Student: A phenylalanine sits among leucines and a methionine on the helical surface of our target, an Hpt domain-containing protein from Micrococcaceae. The binder is a nanobody, numbered sequentially rather than by an antibody scheme.

Target: MWGGTKAAPARDVQTLPLVDPAVLQDLEDQLGRSDLATNFAKDYVGLWEQREHRLAVSLADADRDAALESVISLKVSSTMVGARRLAGLAQVLESAVRGGDLSGGLVRELISVQGRATIEELRVQYLQHRV

Starting binder: QVQLVESGGGLVQAGGSLRLACIASGRTLSTGAMAWFRQAPGKEREFVAAIFHFGGRTYYGESVKGRFTISRDNAKNTVYLQMNRLKPEDTAVYFCAAIVVVIDPTQYNKPRPFWGQGTQVTVSS

Modelled complex:
């Protein structure tokens, strides 16, 4: 299936919600249980600092392959938990890395700041109400 | 978009072992997790095990914890379920699932499970 849209500029991505709660709810419904989706969210939150660190190191080392793996990992994981803004920022950074730009720039800073906000929103909005 | 083929099922005596495999092919786009589910006749589908693609963390249903092990071979796009100390209660059709991030042309990208056709495991007493 063809999506038909280009990656949005970093500024446009900031209009996306930090977390779309329908994503994890829809996944719970499709799988017929909530605990697997809850575990996706718990792992996402728990691994955030390691993921951010790995991305930062790969960019600082100018290691294109590691940077690409890190940003794709961020994009996929963010999409899995409904972290729309982070998934969009990861898409922008992925495009930059594929084009040879490993500086990170504004997009890397936005990922750091918006990532921490995303983690808190997931913790409060989704995980706090799941035991 | 993604096709999953299970293998390794069969008939085994209680206490025995089997190893299931699930080979992913087609568009192996952005897979976030692979999982095994099972369904016995007259029962609801039950979660067995999952492995997250990034980080490799594993999760198990309570009824199989300690007896079953999920693992992955990325070079072969294959996920395995090692089943030890099998019991008659493990008799079921075992389904592989891939949770894949797909493009939704009317909405944002989202995760979607894709299912294999299942492989029968029968544990005789």
């Amino acid at each position: 299936m063809w999506g038909g849209t280009k990656a949005a500029p970093a500024r446009d991505v900031q209009t996306l919600p930090l977390v779309d709660p329908a994503v994890l709810q829809d996944l719970e419904d499709q799988l017929g249980r909530s605990d697997l989706a809850t575990n996706f969210a718990k792992d996402y939150v728990g691994l955030w600092e390691q993921r951010e660190h790995r991305l930062a190191v790969s960019l600082a080392d100018a290691d294109r392959d590691a940077a690409l793996e890190s940003v794709i990992s961020l994009k996929v994981s963010s999409t899995m938990v409904g972290a729309r803004r982070l998934a969009g920022l990861a898409q922008v950074l992925e495009s930059a890395v594929r084009g040879g730009d490993l500086s990170g720039g504004l997009v890397r800073e936005l990922i750091s700041v918006q990532g921490r906000a995303t983690i808190e929103e997931l913790r409060v909005q989704y995980l706090q109400h799941r035991v | 978009q993604v096709q999953l083929v299970e293998s390794g099922g069969g008939l085994v005596q209680a206490g025995g072992s089997l190893r299931l495999a699930c080979i992913a092919s087609g568009r192996t786009l952005s897979t976030g997790a692979m999982a095994w589910f099972r369904q016995a006749p007259g029962k609801e589908r039950e979660f067995v095990a999952a492995i997250f693609h990034f980080g490799g963390r594993t999760y198990y249903g309570e009824s199989v914890k300690g007896r079953f092990t999920i693992s992955r071979d990325n070079a072969k796009n294959t996920v395995y379920l090692q089943m030890n100390r099998l019991k008659p209660e493990d008799t079921a059709v075992y389904f592989c699932a891939a949770i894949v991030v797909v493009i939704d042309p009317t909405q944002y990208n989202k995760p979607r499970p894709f299912w294999g056709q299942g492989t029968q495991v029968t544990v005789s007493s």

How is each mutation judged?

Tutor: Against the running best, by how good its predicted interface looks. Structures and outcomes alike are computed, not measured.

Student: Binder Arg57 in CDR2 forms a salt bridge with target Asp43, and Tyr108 in CDR3 rests on target Leu16 and Arg84. How does binding shift, if at all, with Arg57→Leu and Tyr108→Phe?

Tutor: It is predicted to shift downward. Leu57 only grazes Asp43, and Phe108 keeps Arg84 but loses Leu16. The broken salt bridge is a plausible cause, though either mutation could contribute.

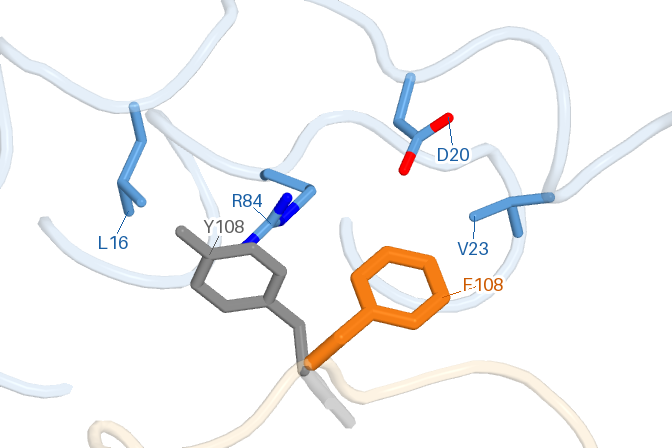
Tyr108→Phe near target Leu16, Asp20, Val23 and Arg84, with the old side chain gray, the new one orange and target residues blue. In every panel, a dashed line is a polar contact in that particular model; the text counts only contacts that most of the models share.

Student: Ala33 in CDR1 touches target Phe40. With Ala33→Ile, should we expect the binder to improve?

Tutor: Yes, improvement is expected, and this becomes the running best. The pose shifts, and Ile33 reaches target Leu27 and Met80 as well as Phe40. The larger side chain probably fills hydrophobic space that alanine leaves empty.

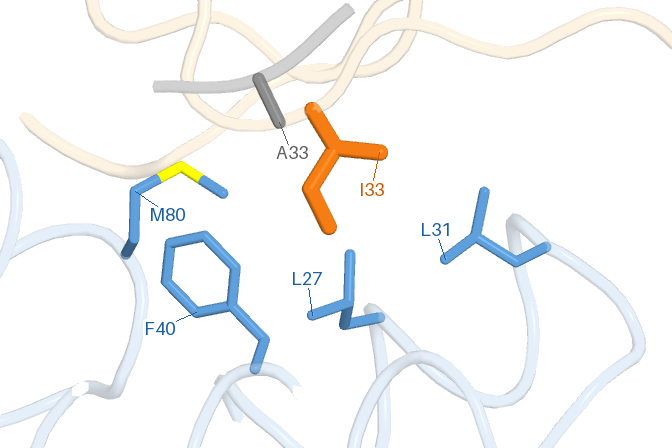
Ala33→Ile among target Leu27, Leu31, Phe40 and Met80.

Student: Pro111 in CDR3 now lies against target Val23, Thr79 and Met80. What does Pro111→Gly do to affinity?

Tutor: It lowers predicted affinity sharply. The binder moves, and Gly111 offers only a backbone hydrogen bond to target Gln30. Removing the ring likely costs both nonpolar contact and loop stiffness.

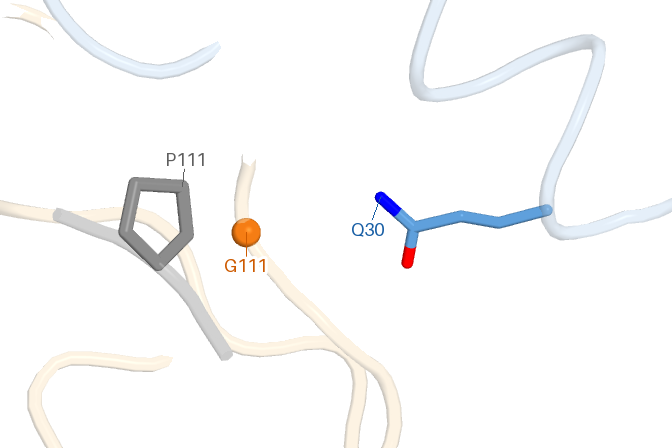
Pro111→Gly beside target Gln30, with the old binder laid onto the new pose.

Student: Phe54 in CDR2 covers target Ser73, Val76 and Ser77. Which way does binding move with Phe54→Leu?

Tutor: Downward, in the prediction. Leu54 keeps Ser77 but trades the other two for target Phe40 and Tyr44. A flat ring may span that stretch of helix better than a smaller, branched side chain.

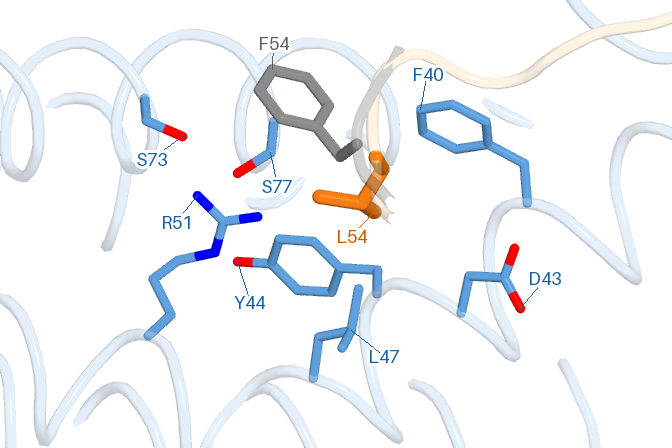
Phe54→Leu with target residues including Phe40, Tyr44, Ser73 and Ser77.

Student: Binder Ile33 meets target Leu27, Phe40 and Met80, while Pro113 in CDR3 leans on target Gln30. Would Ile33→Leu with Pro113→Tyr be an improvement?

Tutor: No, expect a large decline. In an altered pose, Leu33 loses Leu27, while Tyr113 touches both Leu27 and Gln30. Different branching or the bulky tyrosine could be unsettling the fit, but this step cannot separate them.

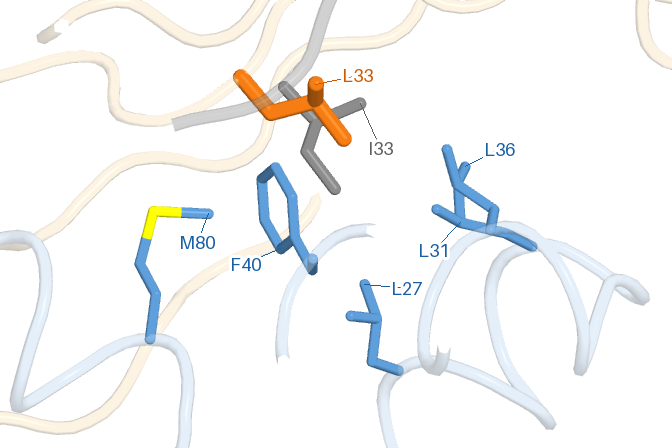
Ile33→Leu among target Leu27, Leu31, Leu36, Phe40 and Met80.

Student: What happens to affinity if Phe54→Leu comes with Pro113→Thr, replacing the rings on the target's Ser73 patch and Gln30?

Tutor: Modelled affinity falls steeply. The pose changes, and Leu54 holds only Ser73, although Thr113 hydrogen-bonds to Gln30. The drop exceeds that of Phe54→Leu alone, suggesting that the new bonds do not make up for losing proline.

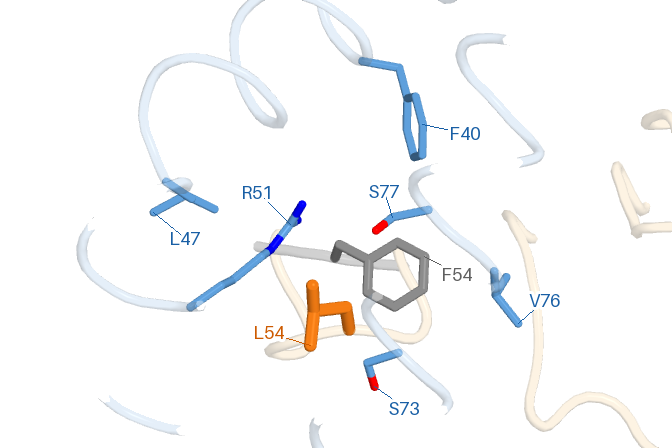
Phe54→Leu with target residues including Phe40, Ser73, Val76 and Ser77.

Student: Binder Ile33 sits in its hydrophobic patch, and Asn109 in CDR3 just brushes target Gly4 and Thr79. How does binding respond to Ile33→Arg with Asn109→Trp?

Tutor: Predicted binding shifts far downward. The binder repositions, and Trp109 makes a backbone hydrogen bond to target Arg84. The new arginine touches target Phe40 and Met80 but lies near target Arg51. A positive charge in greasy surroundings, close to another, is the likely problem, though the tryptophan may share the blame.

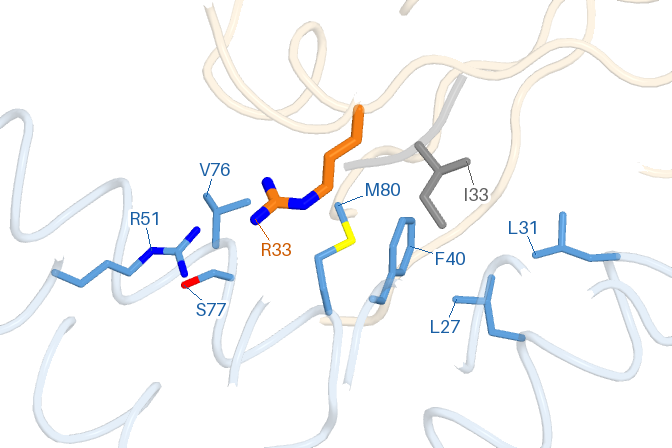
Ile33→Arg with target residues including Leu27, Phe40, Arg51 and Met80.

Student: Gly32 in CDR1 scarcely reaches target Phe40 and Met80, and binder Pro113 still rests on target Gln30. Should Gly32→Val with Pro113→Thr help?

Tutor: No, expect a decline. Val32 settles against Phe40 and Met80, and Thr113 hydrogen-bonds to Gln30 and touches target Leu31. However, binder Ile33 loses target Leu27, so the added contacts may come at the expense of better ones.

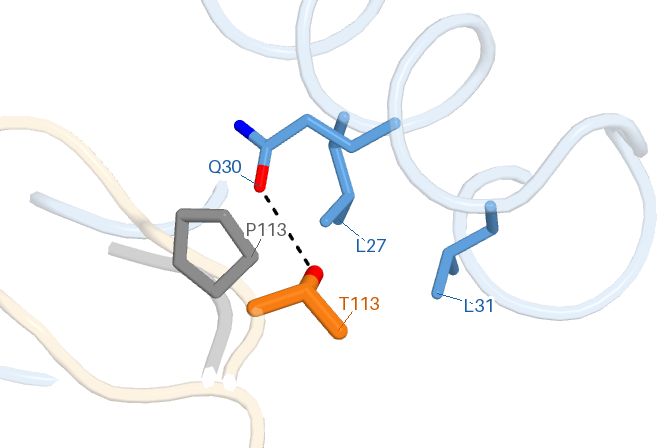
Pro113→Thr beside target Leu27, Gln30 and Leu31.

Student: Ile99 in CDR3 contacts target Leu27, Leu31 and Met80. What does Ile99→Leu do to affinity?

Tutor: It lowers computed affinity greatly. Leu99 keeps Leu31 and Met80, but both it and binder Ile33 lose Leu27. The two side chains are isomers, so shape seems to matter here beyond hydrophobicity.

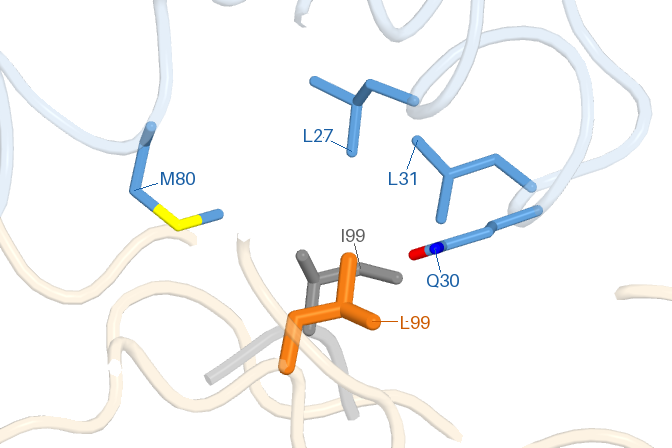
Ile99→Leu among target Leu27, Gln30, Leu31 and Met80.

Student: Binder Arg57 lies against target Asp43 and pairs with its charge. Does Arg57→Tyr shift binding?

Tutor: Far downward, by prediction. Tyr57 still touches Asp43 but cannot form a salt bridge. Together with the earlier leucine variant, this suggests that the positive charge is what counts.

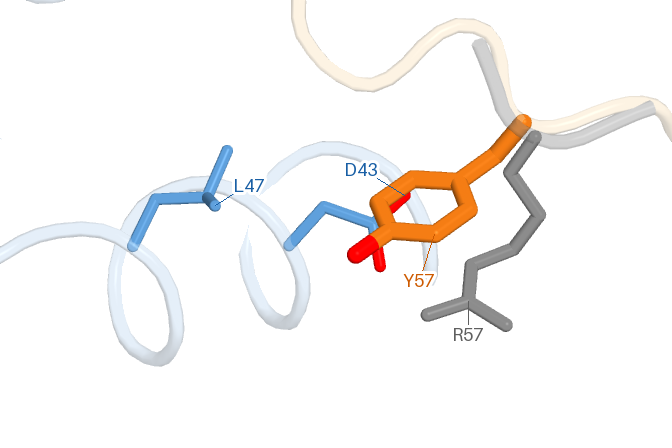
Arg57→Tyr beside target Asp43 and Leu47.

Student: In CDR2, Ala50 grazes target Leu36, and Tyr59 contacts target Leu36 and Asn39. Should we expect a gain from Ala50→Val with Tyr59→Phe?

Tutor: Yes, a gain is expected, and both join Ile33 in the running best. Val50 now sits against Leu36, Phe59 keeps both contacts, and binder Arg57 adds a hydrogen bond to Asn39. A more nonpolar surface probably suits the target leucine.

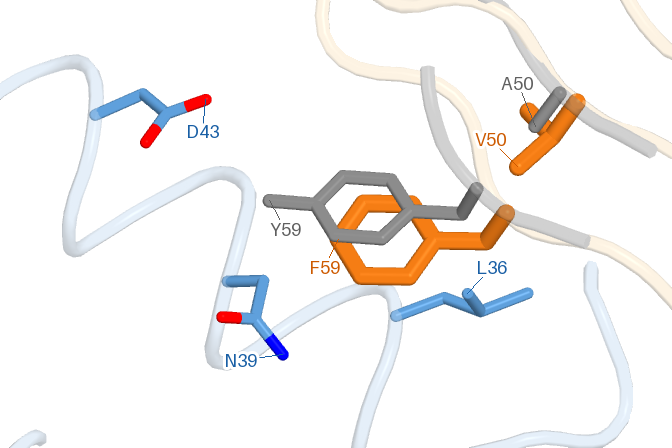
Tyr59→Phe and Ala50→Val near target Leu36, Asn39 and Asp43.

Student: Gln107 in CDR3 has no lasting contact with the target. How does Gln107→Gly affect affinity?

Tutor: Predicted affinity holds about steady, and the mutation is not kept. Glycine makes no consistent contact either, so the position appears to contribute little.

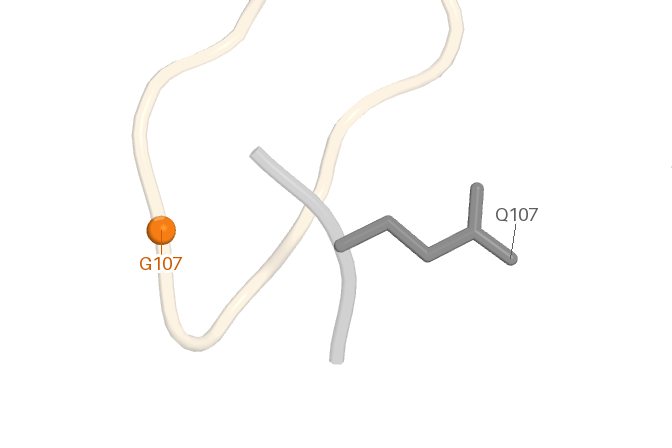
Gln107→Gly, with the old binder laid onto the new pose and no target residue close enough to draw.

Student: Binder Phe59 touches target Leu36 and Asn39. Where does binding go if Phe59→Tyr restores the hydroxyl?

Tutor: The prediction moves downward. Tyr59 loses Leu36, and binder Arg57 loses its hydrogen bond to Asn39. Since Val50 stays in place, this step isolates a benefit of phenylalanine, perhaps because the hydroxyl disturbs how the ring and arginine settle.

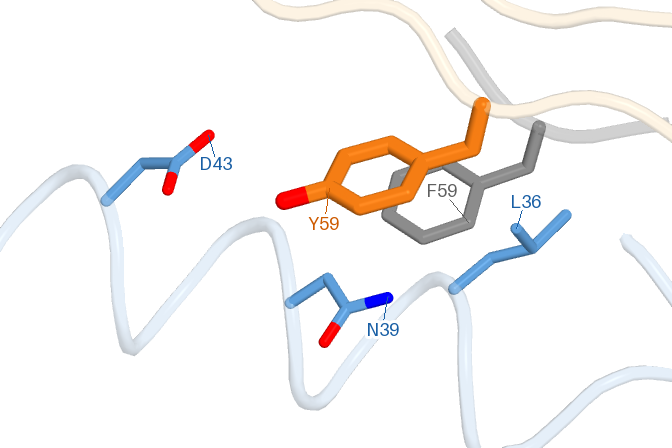
Phe59→Tyr near target Leu36, Asn39 and Asp43.

Student: Neither Leu29 nor Ser30 in CDR1 keeps steady contact with the target at this point. Would Leu29→Ser with Ser30→Asn improve the binder?

Tutor: Yes, expect improvement, and both enter the running best. The new residues only skim target Val76, which hardly explains it. Elsewhere, binder Ile33 gains target Leu31, and binder Phe54 regains target Ser73 and Val76, so the pair may act indirectly through loop shape.

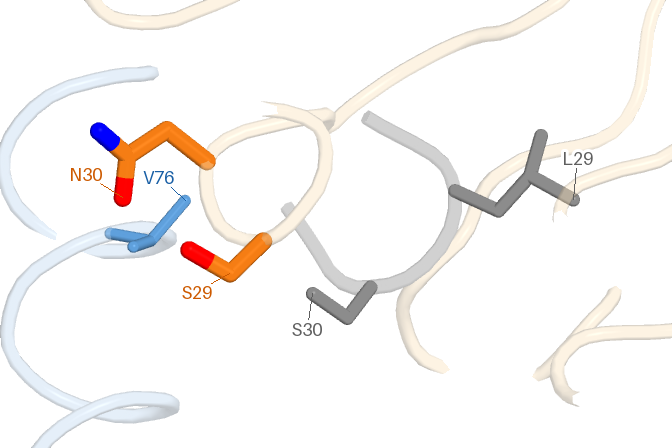
Leu29→Ser and Ser30→Asn near target Val76, with the old binder laid onto the new pose.

Student: Binder Ile33 now meets target Leu27, Leu31, Phe40 and Met80, and binder Tyr108 meets target Trp2, Leu16 and Arg84. What do Ile33→Tyr and Tyr108→Gln do to affinity?

Tutor: They lower it heavily in the model. The pose shifts, Tyr33 loses Leu27 and Leu31, and Gln108 retains only a faint contact with Arg84. Tyrosine may be too bulky at 33, glutamine may offer too little surface at 108, or both.

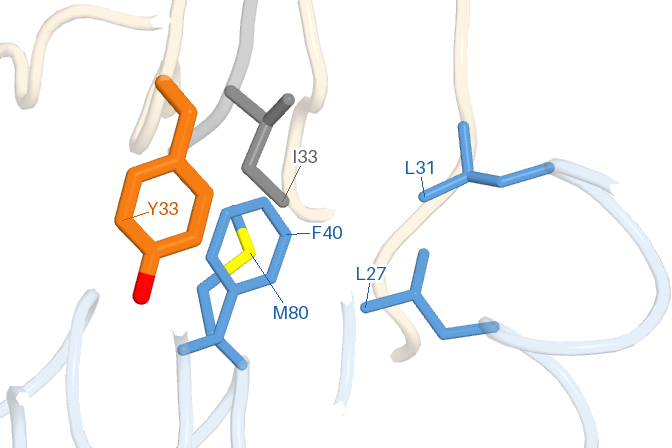
Ile33→Tyr among target Leu27, Leu31, Phe40 and Met80.

Student: Binder Pro111 rests on target Val23 and Met80, with a backbone hydrogen bond to target Gln30. How does binding shift with Pro111→Trp?

Tutor: It is predicted to shift far downward. Trp111 makes hydrogen bonds and touches target Val23, Asp26, Leu27, Phe40 and Met80, but the pose changes and binder Ile33 loses target Leu31 and Met80. With glycine also faring badly, proline's compact, rigid ring seems to be what fits.

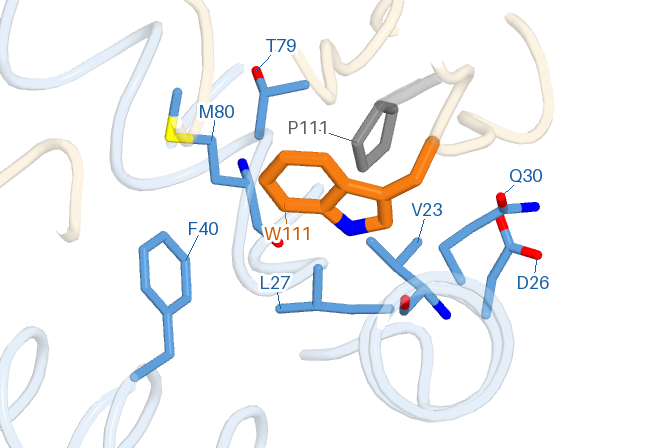
Pro111→Trp with target residues including Val23, Asp26, Leu27, Phe40 and Met80.

Student: Which design comes out best overall?

Tutor: The one carrying Leu29→Ser, Ser30→Asn, Ala33→Ile, Ala50→Val and Tyr59→Phe. It ranks far above the start, and its interface is predicted with confidence.

Final binder: QVQLVESGGGLVQAGGSLRLACIASGRTSNTGIMAWFRQAPGKEREFVAVIFHFGGRTFYGESVKGRFTISRDNAKNTVYLQMNRLKPEDTAVYFCAAIVVVIDPTQYNKPRPFWGQGTQVTVSS

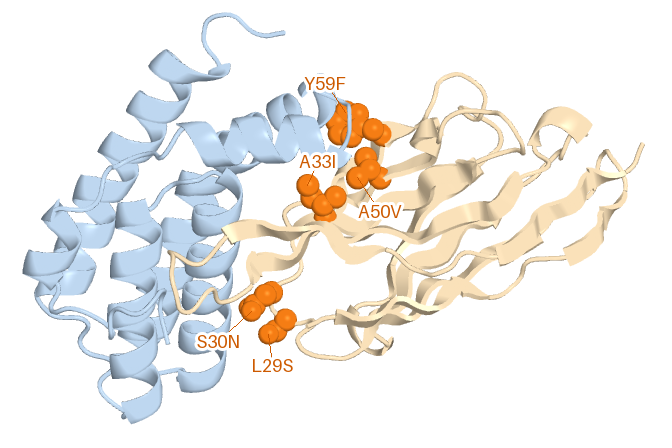
The whole final complex, with the target pale blue, the binder pale orange and side chains that differ from the start as orange spheres.

Student: So what does this target want from a binder?

Tutor: The predictions favor closely fitted hydrophobic side chains over target Leu27, Leu31, Phe40 and Met80, supplied by isoleucines at binder positions 33 and 99. Beside them, they favor proline at 111 and probably at 113. In CDR2, they favor an aromatic ring at 54 along target Ser73, Val76 and Ser77, arginine at 57 for target Asp43, and phenylalanine at 59, accompanied by Val50, over target Leu36. Support for binder Ser29, Asn30, Val50 and Tyr108 comes only from paired mutations.

They argue against removing the charge at 57, adding a hydroxyl at 59, treating leucine as interchangeable with isoleucine and, less certainly, putting charge or bulk at 33. Extra contacts also seem a poor trade when they pull binder Ile33 away from its hydrophobic partners.